Designing a minibinder for an ASCH domain-containing protein

How can a small protein cover nonpolar side chains while accommodating the charged and polar groups around them? That is the problem posed by this largely helical site on an ASCH domain-containing protein from Silvanigrellales. The binder has 66 residues and three helices.

Target sequence: MKQSEKLWIQNLARVSLGKSLSQSIHTQMISFSIQVFLEELCNLMMNYSQHFNEIIGDAKPDEAIRVLQISQPRPGLIILKGGDKMIISLVGKIIRVRTVQVHVDTERNFQSFDFEPKQNEQLGIFWRCVNDGQLVNPELVAQNYLSSFLVCGCRALPQTLRLVVATHP

Starting binder: SAKKELLKFEKEVTKALKEAESIKEFARSVFEILRKFNPQMRKPLSPEQIEKRVRNIQKFLEEKLQ

Modelled complex:
Amino acid sequence: MKQSEKLWIQNLARVSLGKSLSQSIHTQMISFSIQVFLEELCNLMMNYSQHFNEIIGDAKPDEAIRVLQISQPRPGLIILKGGDKMIISLVGKIIRVRTVQVHVDTERNFQSFDFEPKQNEQLGIFWRCVNDGQLVNPELVAQNYLSSFLVCGCRALPQTLRLVVATHP
Amino acid sequence: SAKKELLKFEKEVTKALKEAESIKEFARSVFEILRKFNPQMRKPLSPEQIEKRVRNIQKFLEEKLQ
């Protein structure tokens, strides 16, 4: 076989491999985006929580929060404040931010906010809240849900308590 | 269109494969290609964050090249 034919076949093999690998990488793009989003979200929440504790912990130690990083079975984060817990986890291809009361009552239900990736025709990946369709990024999710948790805890006010508060002058 | 963008993506990956001298170098190029096509991945990153993401891509590529 001529040297020119060997080089031509080598180039064809590399083009074929490039096509196969590009298909594999394209198929994996959603999974890479999930890893990125979850890592960034957890890092932001840890950093915000650390700064919160630096400001509030000396003045009001009972309002300090505790942050637990989870690495198994999958990456995640637990944020504890008083009897309340916020959990950041991966469920399939969805990132879930969930709040629960640890030991107050079983009638207090958790709130759950799910975020999912979508891919557009330009191969770009964007994230949205499943509950309302709003576009999100890790900063928006961290800022909105951490601030809500720190101010309100995991309490959805019981309907009777919310109605009483709303009707009292 | 989606077909046109997929062809651009394939061209970028194939070029990176031809130019890389190691699978780690290829994984770094793939990382940059992914950032090019996904604006949400374009945020500034620390060197440690970059290395973590490149290592994850490298593991994926090693599995595909077995």
């Amino acid at each position: 076989m001529k040297q020119s034919e060997k080089l031509w076949i080598q180039n064809l093999a590399r083009v074929s491999l490039g096509k196969s690998l590009s298909q594999s990488i394209h198929t994996q793009m959603i999974s890479f985006s999930i890893q990125v989003f979850l890592e960034e979200l957890c890092n932001l929440m840890m950093n915000y929580s650390q700064h919160f504790n630096e400001i509030i912990g000396d003045a009001k130690p009972d309002e300090a929060i505790r942050v637990l990083q989870i690495s198994q079975p999958r990456p995640g984060l637990i944020i504890l404040k008083g009897g309340d817990k916020m959990i950041i986890s991966l469920v399939g291809k969805i990132i879930r931010v969930r709040t629960v009361q640890v030991h107050v009552d079983t009638e207090r239900n958790f709130q759950s906010f799910d975020f999912e990736p979508k891919q557009n025709e330009q191969l770009g990946i964007f994230w949205r809240c499943v509950n309302d369709g709003q576009l999100v990024n890790p900063e928006l999710v961290a800022q909105n849900y951490l601030s809500s948790f720190l101010v309100c805890g995991c309490r959805a006010l019981p309907q009777t308590l919310r109605l009483v508060v709303a009707t009292h002058p | 269109s989606a077909k046109k963008e997929l062809l651009k993506f394939e061209k970028e990956v194939t070029k990176a494969l031809k130019e890389a001298e190691s699978i780690k170098e290829f994984a770094r190029s793939v990382f940059e290609i992914l950032r090019k096509f996904n604006p949400q991945m374009r945020k500034p990153l620390s060197p440690e964050q970059i290395e973590k993401r490149v290592r994850n891509i490298q593991k994926f590529l090693e599995e595909k090249l077995q």

All structures and effects described here are computed, not measured in experiments. Each trial alters the working design, the best so far, and its mutations are carried forward only if the variant scores above that design.

Trial 1. What do E10S and L65I do together? Result: The variant scores far below the starting design. Glu10 in helix 1 rests against target Lys19 and Ser22, which serine hardly reaches. In helix 3, Ile65 loses leucine's contacts with target Leu17 and Leu21. Either loss could be responsible.

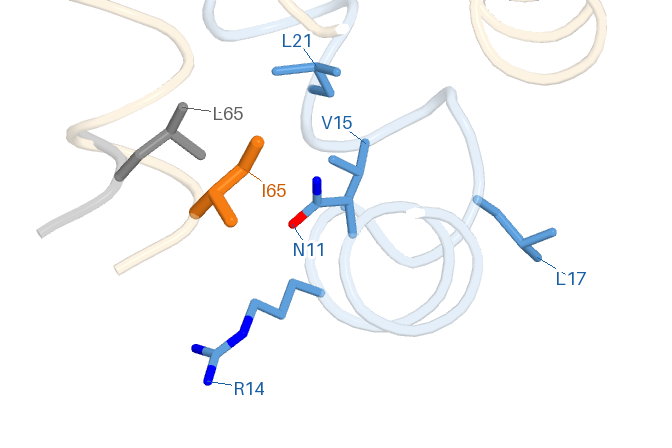
L65I is shown with the old side chain gray, the new one orange, and target residues including Leu17 and Leu21 blue. Throughout, dashed lines are the polar contacts of just the one model drawn; the discussion ignores those that don't recur across predictions.

Trial 2. Does reversing a charge in helix 3 with K64E matter? Result: The variant scores about level with the working design, so Lys64 stays. Both side chains touch target Ser24, and glutamate adds a hydrogen bond to it without evident benefit.

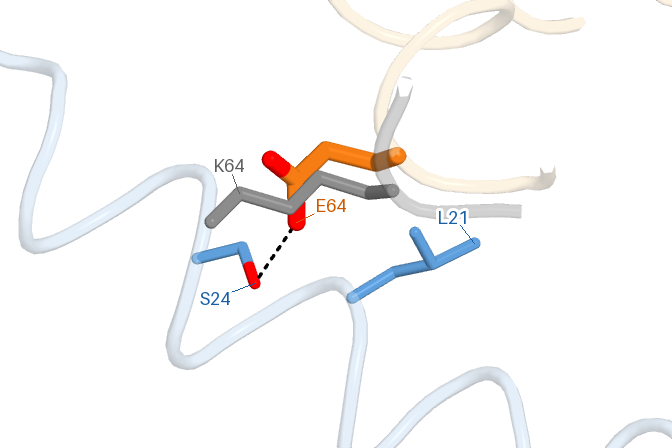
K64E appears beside target Leu21 and Ser24.

Trial 3. How does F26L in helix 2 fare? Result: It is predicted to destabilize the complex. Phe26 lies against target Leu21, whereas the smaller leucine only grazes it. Nearby contacts rearrange, and binder Lys18 loses its hydrogen bond to target Asn11, suggesting that the ring helps position its neighbours.

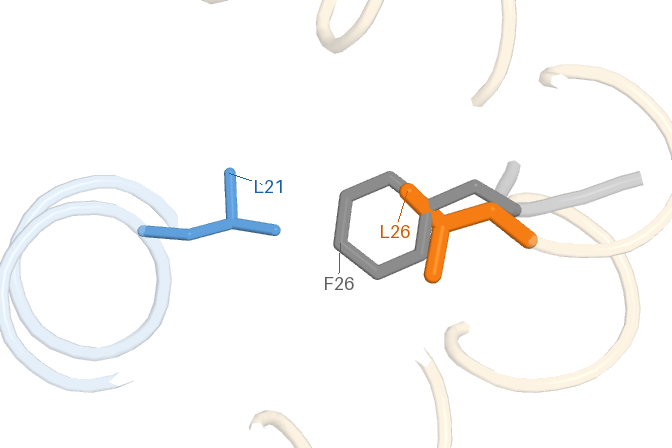
F26L is drawn with target Leu21.

Trial 4. What follows from L17F in helix 1? Result: This mutation scores above the working design and is kept. Phenylalanine retains leucine's contacts with target Leu17 and Leu21 and adds target Gly18, although some packing elsewhere along helix 1 is lost. Glycine has no side chain, so it probably leaves a hollow that a broad ring can cover.

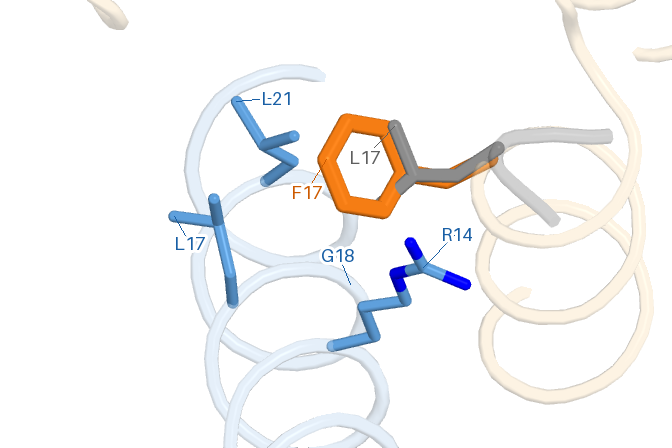
L17F is shown among target Arg14, Leu17, Gly18 and Leu21.

Trial 5. What happens with T14I and N38D? Result: The pair is predicted to stabilize the complex, and both join the working design. In helix 1, Thr14 touches target Gly18, while the more hydrophobic isoleucine also reaches Val15 and Lys19. In the loop after helix 2, Asn38 only brushes target Ser33 and Ile125, whereas aspartate hydrogen-bonds to the former and lies against the latter. The gain could come from either mutation or both.

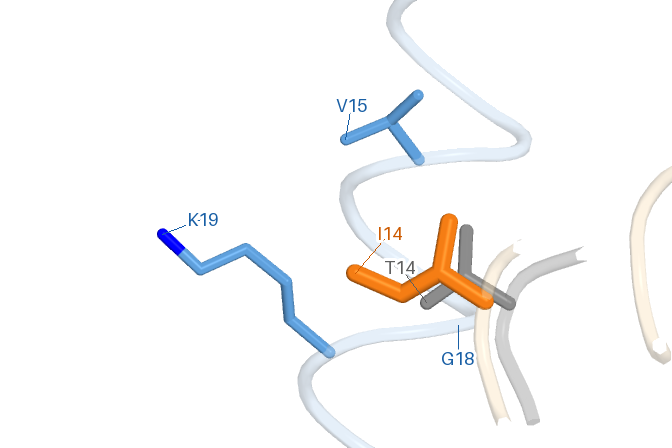
T14I appears with target Val15, Gly18 and Lys19.

Trial 6. How do L45V in the loop and Q49I in helix 3 affect the design? Result: Together they score far below the working design. Both original residues have only marginal contact with target Glu40, and the variant cannot be placed reliably on the target. The contacts do not explain the drop.

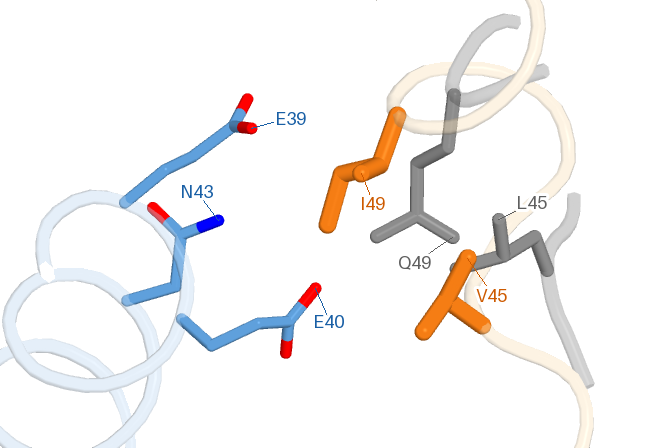
Q49I and L45V are overlaid on the earlier pose near target Glu39, Glu40 and Asn43.

Trial 7. What does the charge reversal K18E do in helix 1? Result: Strong destabilization is predicted. Lys18 hydrogen-bonds to target Asn11, but glutamate merely skims target Arg14 and Val15. Binder Ile14 and Phe17 also lose some packing, so lysine's long, hydrogen-donating side chain may help seat this end of the helix.

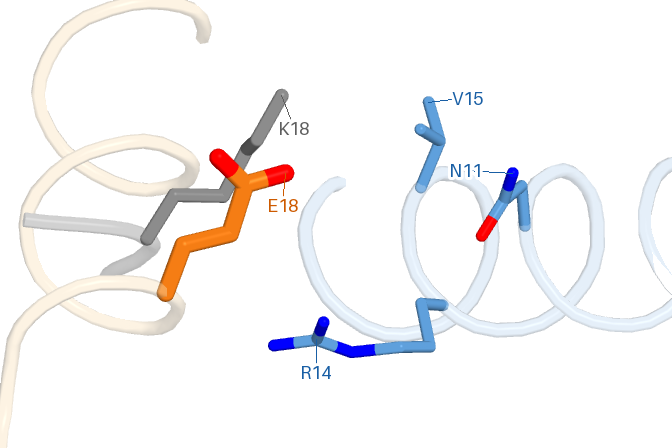
K18E is drawn with target Asn11, Arg14 and Val15.

Trial 8. What is the effect of N56R in helix 3? Result: It scores far below the working design. Asn56 makes only glancing contact with target Gln35, and the variant has no dependable modelled position. Arginine's length or charge may be hard to accommodate here.

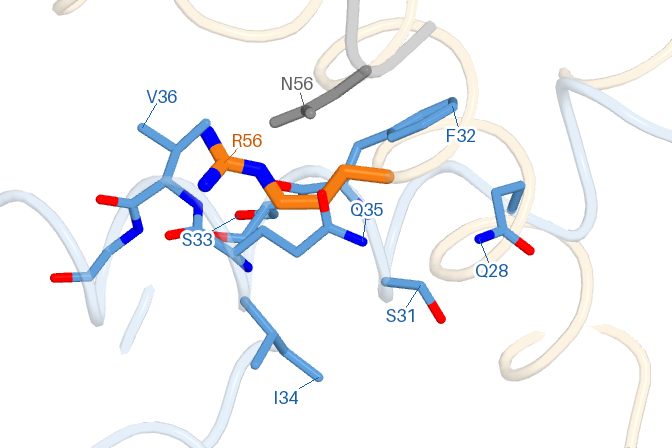
N56R is laid onto the earlier pose near target Gln28, Phe32 and Gln35.

Trial 9. How does A2R, at the start of helix 1, fare? Result: It is predicted to destabilize the complex greatly. Ala2 sits against target Glu121. Arginine might seem a natural partner for that acid, yet no convincing complex emerges, perhaps because the position suits a small residue.

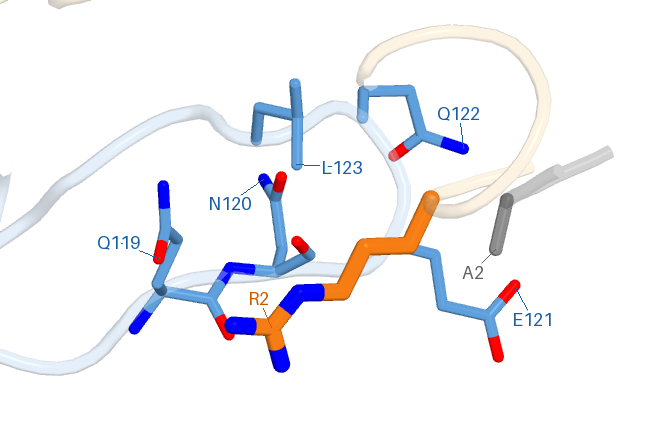
A2R is superimposed on the earlier pose beside target Gln119 through Leu123.

Trial 10. What if E21S accompanies N56R? Result: The combination scores far below the working design. Glu21, in a binder loop, has no lasting target contact, and Asn56 lies near target Gln35. As with N56R alone, the binder's placement is uncertain, so serine offers no apparent rescue.

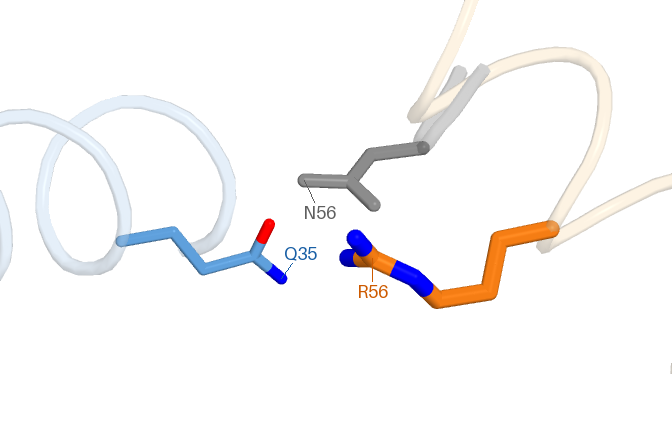
N56R is overlaid on the earlier pose next to target Gln35.

Trial 11. What comes of adding a hydroxyl with F37Y in helix 2? Result: The prediction is a large destabilization. Binder Phe37 nestles against target Met29 and Leu123, and its backbone hydrogen-bonds to that of target Ile125. The variant has no reliable placement, possibly because a hydroxyl is costly to bury among these nonpolar side chains.

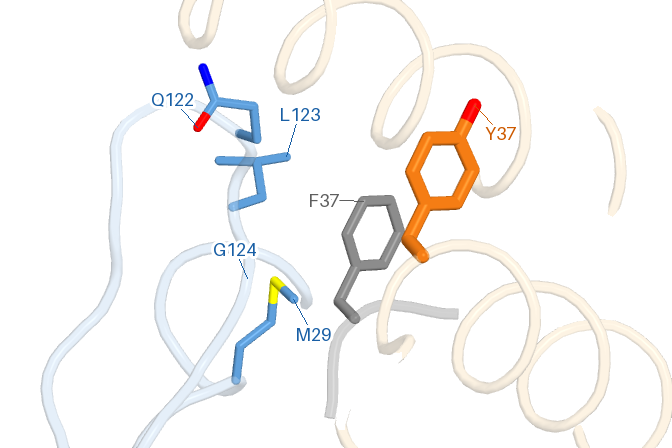
F37Y is laid onto the earlier pose with target Met29, Gln122, Leu123 and Gly124.

Trial 12. How do A2R and E12D behave together in helix 1? Result: They score far below the working design. Ala2 touches target Glu121, while binder Glu12 has no consistent target partner. The variant's contacts cannot be established, and since A2R alone does similarly, little is learned about Asp12.

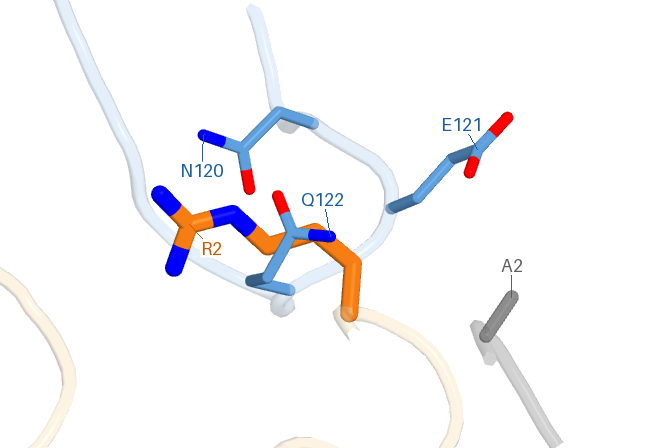
A2R is overlaid on the earlier pose near target Asn120, Glu121 and Gln122.

Trial 13. What does F9E do in helix 1? Result: It is predicted to destabilize the complex severely. Phe9 lies among target Ile25, His26, Met29 and Leu123, and no credible arrangement is found with glutamate. The mutation probably removes central packing while putting a charge on a largely hydrophobic surface.

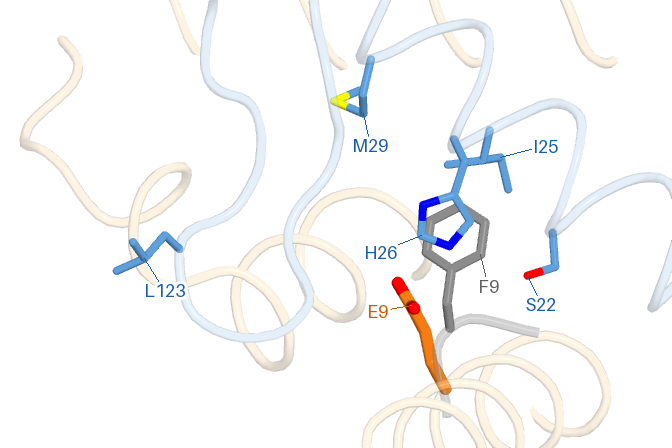
F9E appears among target Ser22, Ile25, His26, Met29 and Leu123.

Trial 14. What happens when I14T is paired with V30W? Result: The variant scores far below the working design. Ile14 covers target Val15, Gly18 and Lys19, and Val30 in helix 2 meets target Ile25. Threonine may give up packing and tryptophan may crowd the interface, but the new structure is uncertain and neither effect is isolated.

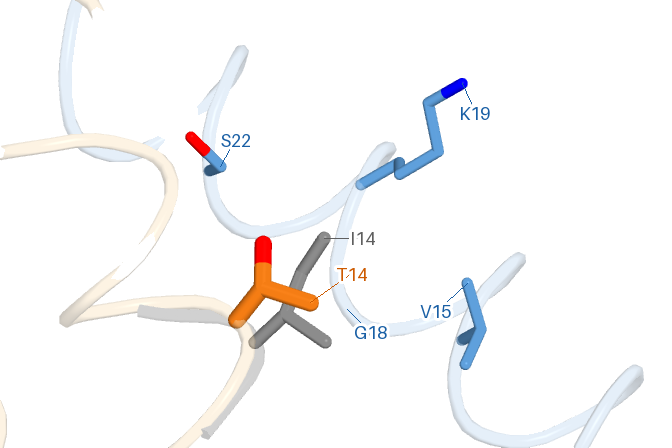
I14T is superimposed on the earlier pose with target Val15, Gly18, Lys19 and Ser22.

Trial 15. What follows from removing charges with E10Q and K43N? Result: A much less stable complex is predicted. Glu10 contacts target Lys19 and Ser22, and Lys43 in the binder's loop forms a salt bridge with target Glu139. Neutral asparagine cannot keep that bridge, but the variant has no trustworthy placement, and either mutation could matter.

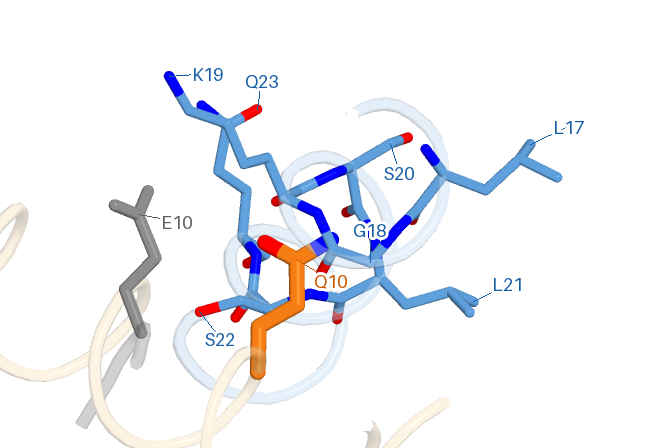
E10Q is laid onto the earlier pose beside target Leu17 through Gln23.

Trial 16. How does E5G in helix 1 fare? Result: Predicted stability is essentially unchanged, and Glu5 is retained. Glycine gives up most of the contact with target Gln122. Elsewhere, binder Asn56 gains a hydrogen bond to target Gln35, while binder Lys52 loses packing against target Glu39 and binder Arg53 its salt bridge to target Glu40. These shifts may offset one another.

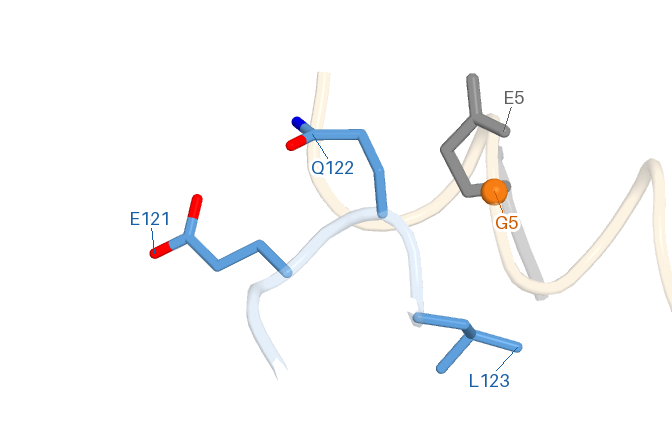
E5G is shown with target Glu121, Gln122 and Leu123.

Trial 17. What does E10N do by itself? Result: It scores far below the working design. Glu10 lies along target Lys19 and Ser22, and with asparagine the binder's position is unresolved. Serine, glutamine and asparagine all remove a negative charge near that lysine, which suggests an electrostatic role, although no salt bridge is modelled there.

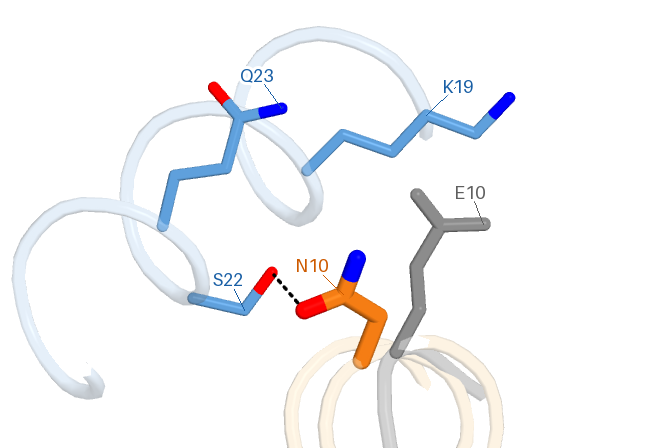
E10N appears beside target Lys19, Ser22 and Gln23.

Trial 18. What is the effect of A2R with Q49I? Result: The pair is predicted to destabilize the complex sharply. Ala2 meets target Glu121 and Gln49 scarcely reaches target Glu40, but the new contacts cannot be determined. A2R alone causes a large drop, so the effect of Ile49 remains unknown.

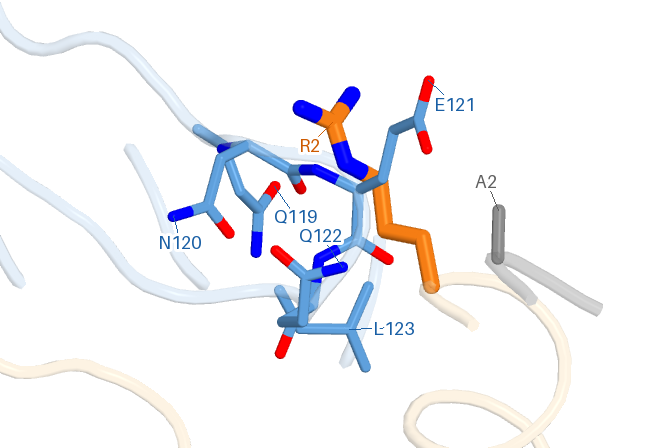
A2R is overlaid on the earlier pose alongside target Gln119 through Leu123.

The best design overall carries L17F, T14I and N38D. It scores above the start, and its interface is predicted with confidence.

Final binder: SAKKELLKFEKEVIKAFKEAESIKEFARSVFEILRKFDPQMRKPLSPEQIEKRVRNIQKFLEEKLQ

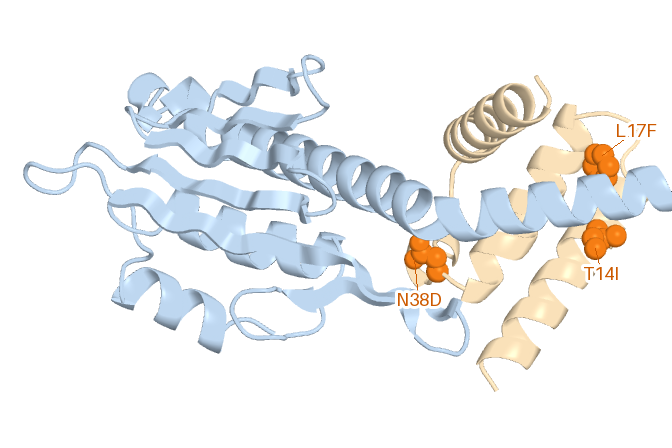
The final complex shows the target in pale blue, the binder in pale orange, and the side chains changed by T14I, L17F and N38D as orange spheres.

What does this target want from a binder? The predictions favor hydrophobic coverage of target Leu21, Ile25, Met29, Phe32 and Leu123, supplied by binder Phe9, Phe26, Phe37 and Phe60, with aliphatic residues such as Val30 and Leu34 among them. Near target Gly18 they prefer an aromatic ring at binder position 17, and they favor Ile14 and Asp38 as a pair.

Around this core, the favored design keeps Glu10 near target Lys19 and Lys18 hydrogen-bonded to target Asn11. Binder Lys43, Lys52 and Arg53 pair with target glutamates, though none is tested alone, and binder positions 5 and 64 tolerate the mutations tried. The predictions argue against polar groups at binder positions 9 and 37, a smaller side chain at 26, neutralizing position 10, reversing the charge at 18, and arginine at 2 or 56.